# Minibinder designs against a DUF427 protein

The target was the DUF427 domain-containing protein from Nonomuraea terrae.

Target sequence: MKAVAGETVVAEAANEAVVMMEGNVYFPPDSVVAGVLRDSATPYTCPWKGRAQYHDVLVGETVLNDGAWSYPDVNKSAAARVGRDFSGYVAFDGRQVRIEV

Starting binder sequence: GLREEVDAIVRDPGKKAFFIRRLGEHFESFPYYLEQIEEVESSDLSDEEKRRRIALIFVHFLREQNGQAAEKERILREALRAQ

All structures and outcomes described here were predicted by computation, and none was measured experimentally.

## 1. Gln36→Leu/Asn66→Asp

In the prediction, Gln36→Leu/Asn66→Asp rendered the binder far less sticky toward the target, so the starting design remained the baseline. Binder Gln36, in helix 3, had hydrogen-bonded to target Tyr44 and rested against Pro47, while the binder's loop residue Asn66 had grazed target Gly23, Asn24 and nearby residues. No reliable complex emerged. Removing a polar group or adding a charge could each have been responsible.

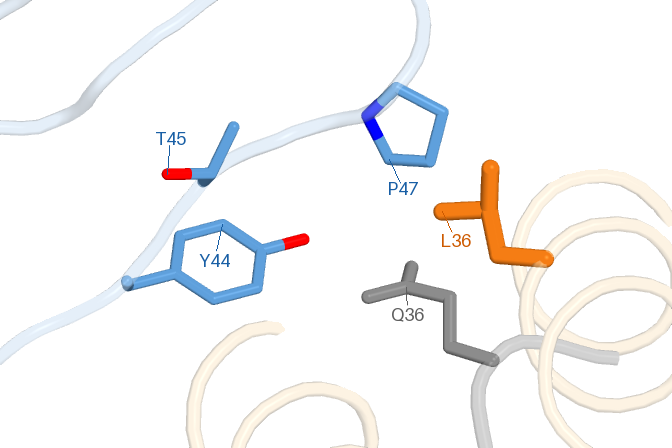
Gln36→Leu, with the old side chain gray, the new one orange, and target Tyr44, Thr45 and Pro47 blue. Throughout, dashed lines are the polar contacts of just the one model drawn; only those that persist from model to model count as bonds in the text.

## 2. Ile9→Val

Relative to the baseline, Ile9→Val was predicted to be detrimental to binding. Neither residue made lasting contact with the target from this position in helix 1. Elsewhere, binder Arg63 and Gln65 gained hydrogen bonds, while binder Tyr32 lost its packing against target Pro47. These shifts did not clearly explain the decline.

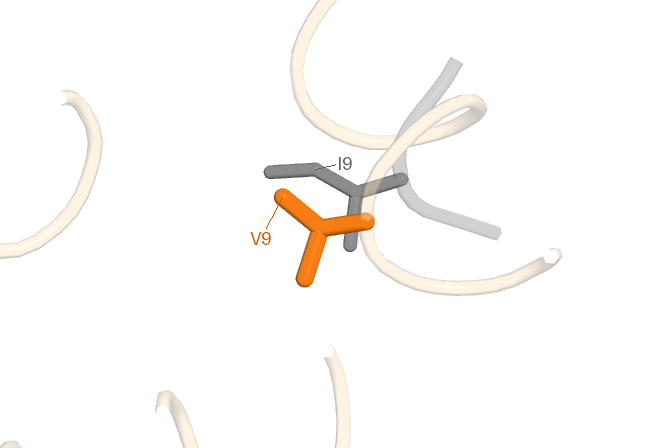
Ile9→Val, with no target residue close enough to draw.

## 3. Tyr32→Leu

With Tyr32→Leu, the modelled association with the target seemed to hold, and the baseline stayed unchanged. Binder Tyr32, in helix 3, had lain against target Pro47 and Trp48 and hydrogen-bonded to the latter. Leucine kept only the Pro47 contact. New interactions elsewhere, including a salt bridge from binder Glu5 to target Arg95, may have compensated.

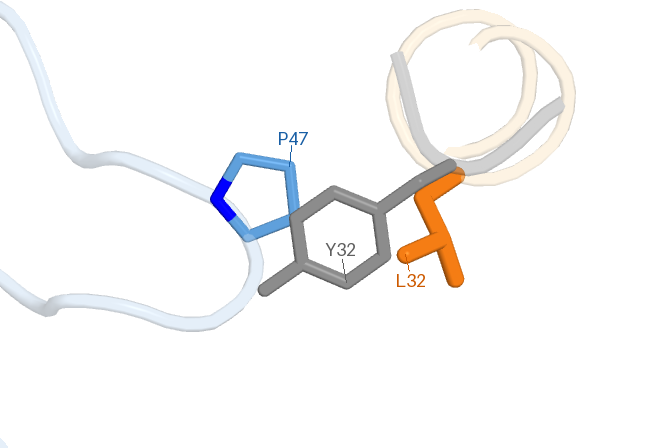
Tyr32→Leu beside target Pro47, with the old binder overlaid on the new pose.

## 4. His26→Glu

The binder with His26→Glu was expected to bind less avidly than the baseline. This helix 2 position had no persistent target contact before or after, and binder Gln65 even gained contacts with target Glu22. The interface offered no evident reason for the loss.

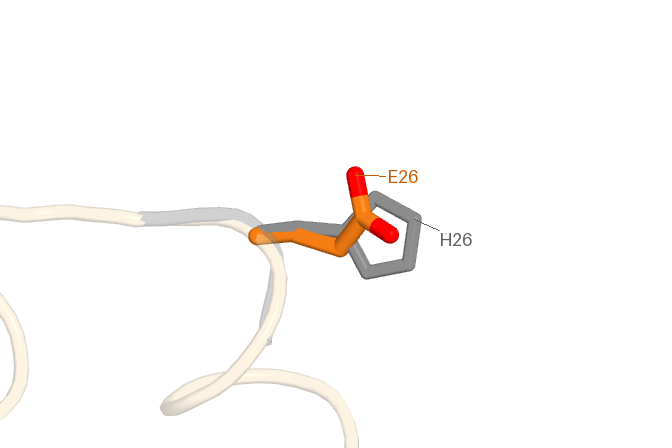
His26→Glu, with the old binder overlaid on the new pose and no target residue in range.

## 5. Asn66→Gln

There was reason to expect much weaker binding with Asn66→Gln. Binder Asn66 had only brushed target Gly23, Asn24, Val25, Phe92 and Gly94, yet the new design could not be placed with confidence. Glutamine keeps the amide and adds a methylene group, so this loop may depend on asparagine's size or backbone preferences.

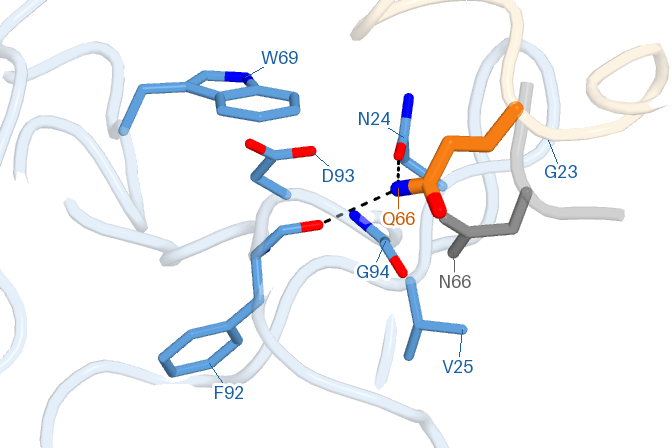
Asn66→Gln among target Gly23, Asn24, Val25, Phe92 and Gly94.

## 6. Lys72→Arg

Predicted binding under Lys72→Arg was improved, and this design became the baseline. Binder Lys72, in helix 5, had made no stable target contact, and the arginine sat near target Arg95, a like-charge pairing unlikely to help in itself. The benefit may have been indirect: binder Glu5 gained a salt bridge to target Arg95, binder Ile57 met target Tyr44, and the backbone of binder Glu64 hydrogen-bonded to target Asn24.

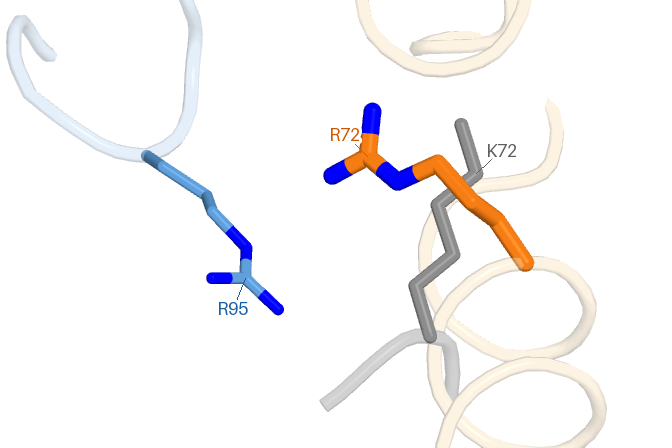
Lys72→Arg beside target Arg95.

## 7. Glu64→Pro

As modelled, Glu64→Pro left the binder far less sticky toward the target. Binder Glu64, in helix 4, had formed a salt bridge with target Lys49, hydrogen-bonded to Asn24, Tyr26 and Tyr71, and leaned on Trp69. No dependable binding arrangement was found with proline, which lacks the carboxylate and may also have distorted the helix.

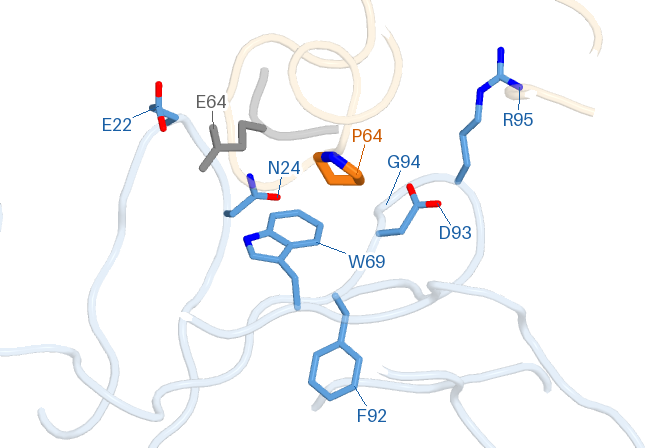
Glu64→Pro overlaid on the earlier pose, near target Glu22, Asn24 and Trp69.

## 8. Arg63→Pro

Arg63→Pro was computed to be highly detrimental to binding relative to the baseline. Binder Arg63, also in helix 4, had lain along target Tyr54 and Trp69, paired with the charge of Asp93, and hydrogen-bonded to Tyr54 and Asn24. The design gave no trustworthy complex. Proline offers neither arginine's reach nor its charge, and it probably strained the backbone too.

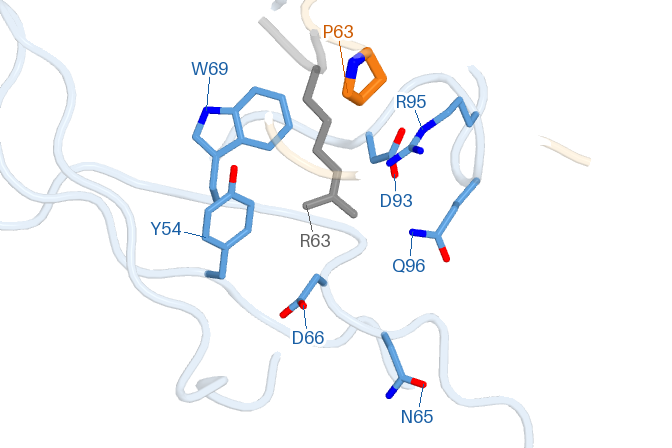
Arg63→Pro facing target Tyr54, Trp69 and Asp93.

## 9. Glu5→Asn

With Glu5→Asn, the predicted association seemed to deteriorate. Binder Glu5, in helix 1, had formed a salt bridge with target Arg95, whereas the shorter, neutral asparagine found no steady partner. Target Asn24 also exchanged a hydrogen bond with binder Arg63 for one with binder Asn66. The lost charge pair was the simplest explanation.

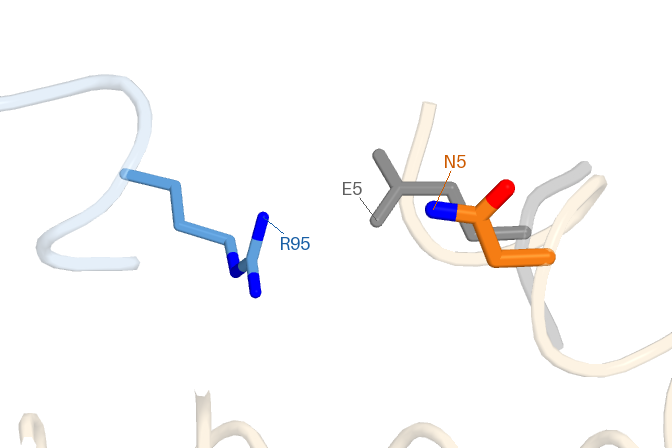
Glu5→Asn beside target Arg95.

## 10. Glu5→Tyr/Tyr33→Phe

The binder with Glu5→Tyr/Tyr33→Phe was predicted to bind less avidly than the baseline. In helix 3, binder Phe33 preserved the tyrosine's packing against target Tyr44 and Pro47, but binder Tyr5 lost the salt bridge to target Arg95. This echoed the preceding design, although a cost from removing the hydroxyl at position 33 could not be excluded.

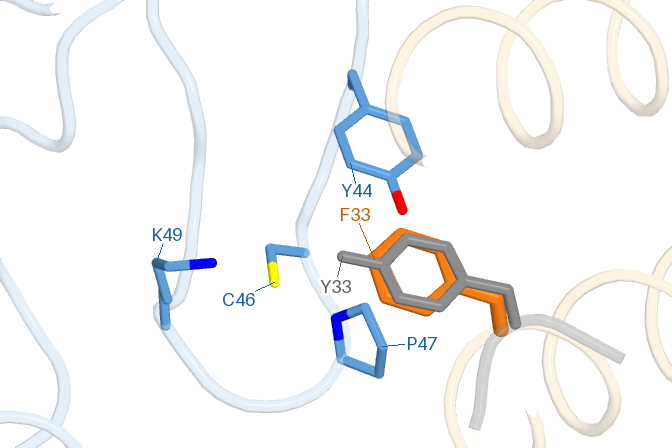
Tyr33→Phe with target Tyr44, Cys46, Pro47 and Lys49.

## 11. Ser29→Thr/Arg63→Gln

There were grounds to expect weaker binding with Ser29→Thr/Arg63→Gln. Binder position 29, in helix 3, only skimmed the target with either residue. Binder Gln63 still packed against target Tyr54, Trp69 and Asp93, but a hydrogen bond replaced the Asp93 salt bridge, and the backbone bond to target Asn24 disappeared. This suggested that the positive charge mattered, though the two changes were not separated.

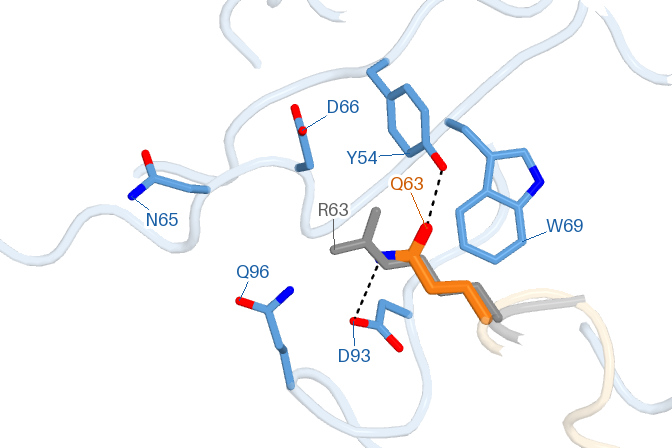
Arg63→Gln facing target Tyr54, Trp69 and Asp93.

## 12. His60→Phe

Computed binding under His60→Phe was impaired. Binder His60, in helix 4, had nestled among target Tyr44, Tyr54 and Trp69, with hydrogen bonds to Tyr54 and Tyr71. Phenylalanine retained only the packing against Tyr44 and Tyr54, and binder Arg63 lost its backbone bond to target Asn24. This aromatic patch apparently preferred a ring that could also engage the tyrosine hydroxyls.

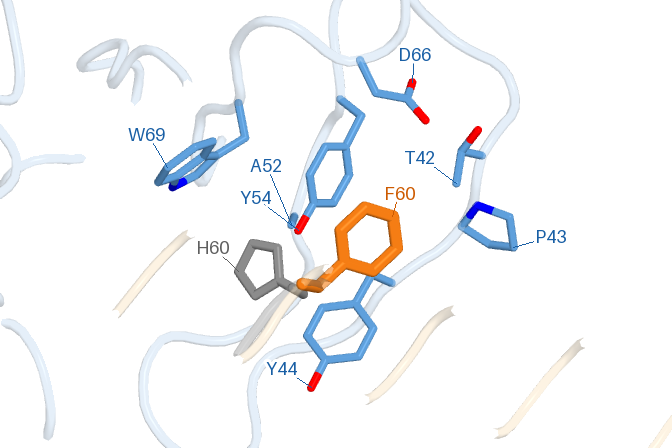
His60→Phe among target Tyr44, Tyr54 and Trp69.

## 13. Ile57→Ser

In the prediction, Ile57→Ser rendered the binder stickier toward the target, and it joined Lys72→Arg in the baseline. Binder Ile57, in helix 4, had pressed against target Tyr44, which serine scarcely reached. Reduced contact did not by itself explain the gain, though a smaller side chain may have eased crowding around that ring.

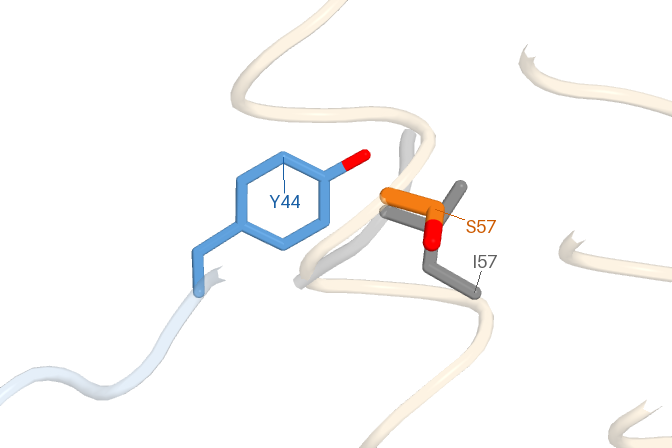
Ile57→Ser beside target Tyr44.

## 14. Glu64→Gln

Against the new baseline, Glu64→Gln was predicted to be strongly detrimental to binding. Glutamine kept contact with target Asn24, Trp69 and Tyr71 and gained a hydrogen bond to Tyr54, but lost the Lys49 salt bridge and the Tyr26 hydrogen bond. Binder Glu5, Gln36 and Leu56 also lost contacts. Because glutamine closely matches glutamate in shape, the negative charge appeared to be worth more than any repulsion from nearby target Glu22.

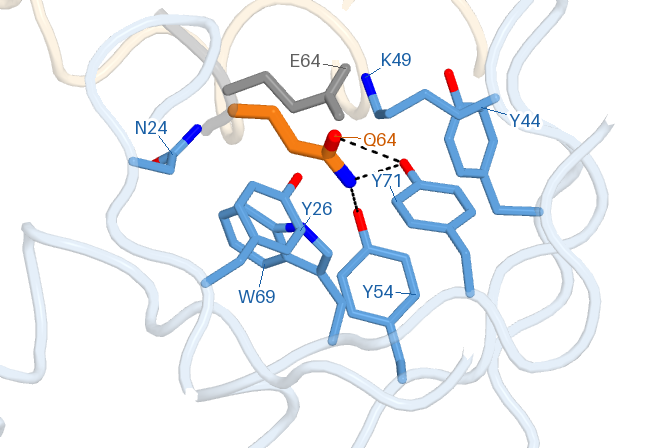
Glu64→Gln with target Asn24, Tyr26, Lys49, Trp69 and Tyr71.

## 15. Leu2→Ala

With Leu2→Ala, the modelled association seemed to deteriorate sharply. Binder Leu2, in helix 1, had rested against target Arg95, and the alanine design had no convincing placement on the target. Leucine may have covered the nonpolar stem of that arginine in a way a methyl group could not.

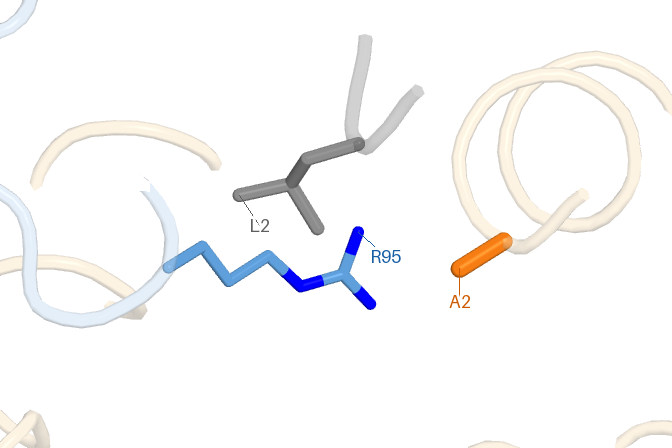
Leu2→Ala overlaid on the earlier pose, beside target Arg95.

## 16. Glu64→Trp

The binder with Glu64→Trp was expected to bind far less avidly than the baseline. Its position on the target was too uncertain to assign new contacts. Tryptophan cannot reproduce glutamate's salt bridge with target Lys49, a shortcoming shared with proline and glutamine, and its bulk may have added to the cost.

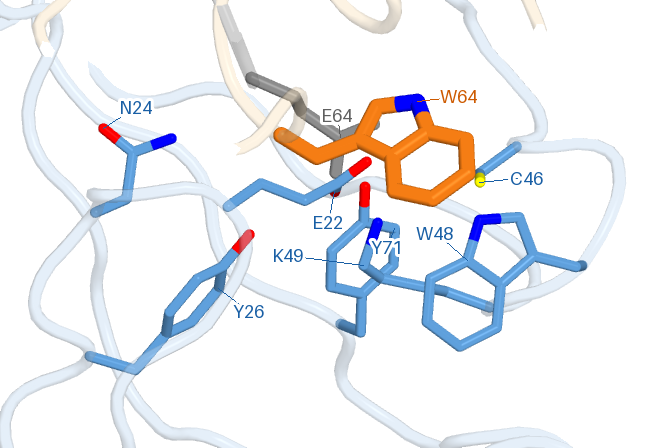
Glu64→Trp overlaid on the earlier pose, near target Tyr26, Trp48, Lys49 and Tyr71.

## 17. His26→Asn/Val59→Ala

There was reason to expect that His26→Asn/Val59→Ala made binding neither stronger nor weaker, and the pair was not carried forward. These binder positions, in helices 2 and 4, had no sustained target contact before or after. Binder Glu64 lost its hydrogen bond to target Tyr26, which suggested that this bond was dispensable.

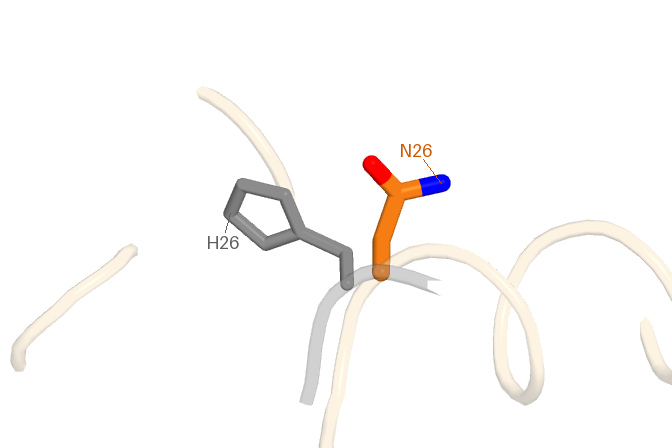
His26→Asn, with no target residue near enough to show.

## 18. Tyr32→Leu/Ser42→Ala

Predicted binding under Tyr32→Leu/Ser42→Ala was improved, and both helix 3 changes were kept. In the baseline, binder Tyr32 had packed only against target Pro47, whereas leucine reached Trp48 as well. Binder position 42 remained without a steady target partner. Binder Asn66 gained a hydrogen bond to target Asn24, while binder Glu64 lost the one to target Tyr26. Tyr32→Leu alone had been neutral in the starting design, so neither change could take sole credit.

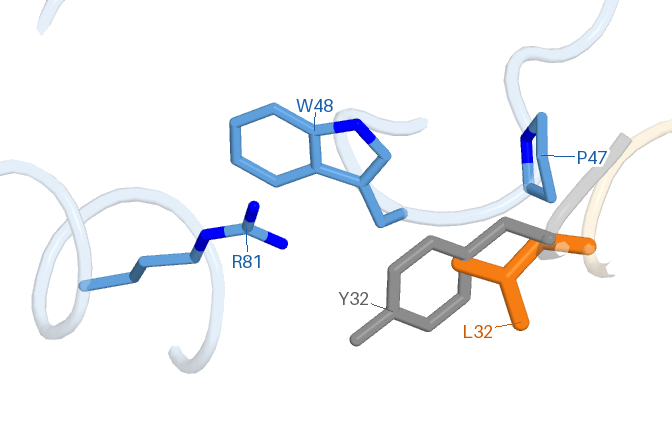
Tyr32→Leu with target Pro47, Trp48 and Arg81.

## The final design and what the target favored

Design 18 was the best overall. It carried Tyr32→Leu/Ser42→Ala/Ile57→Ser/Lys72→Arg, had a confidently modelled interface, and was predicted to bind far better than the starting design.

Final binder sequence: GLREEVDAIVRDPGKKAFFIRRLGEHFESFPLYLEQIEEVEASDLSDEEKRRRIALSFVHFLREQNGQAAERERILREALRAQ

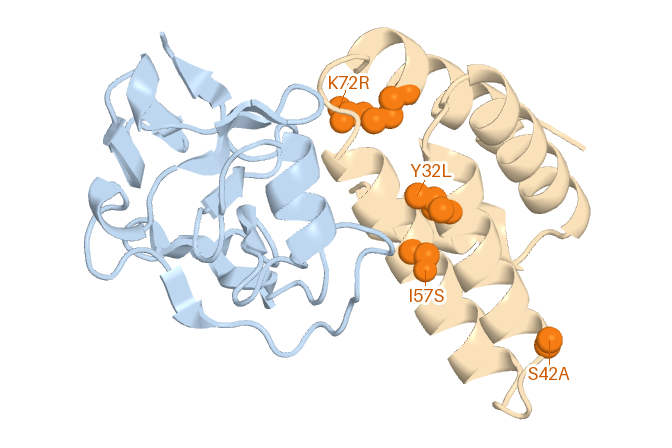
The final complex, with the target pale blue, the binder pale orange, and side chains that differ from the start as orange spheres.

The predictions favored an interface centered on binder helix 4, with polar and charged groups set among the target's aromatic rings. Position 60 did better with histidine, which both packed and hydrogen-bonded to the target's tyrosines. Position 63 favored a long, positive side chain lying across target Tyr54 and Trp69 and pairing with Asp93. Position 64 favored glutamate, probably for its salt bridge to target Lys49, and every replacement tried there was very costly.

Around this center, the favored design met target Arg95 with nonpolar Leu2 and acidic Glu5 and Glu73. The target loop from Thr42 to Trp48 was covered by binder Leu32, Tyr33 and Leu56, with binder Gln36 supplying hydrogen bonds and a small serine preferred to isoleucine at position 57. The binder loop after helix 4 hydrogen-bonded to target Glu22, Gly23 and Asn24, and did best with asparagine at position 66.

The predictions argued against proline at binder positions 63 and 64, removing the charges that formed salt bridges, putting a purely nonpolar ring at 60, shortening Leu2 or lengthening Asn66. They also called for care away from the interface, where Ile9→Val and His26→Glu lowered predicted binding without any lasting target contact.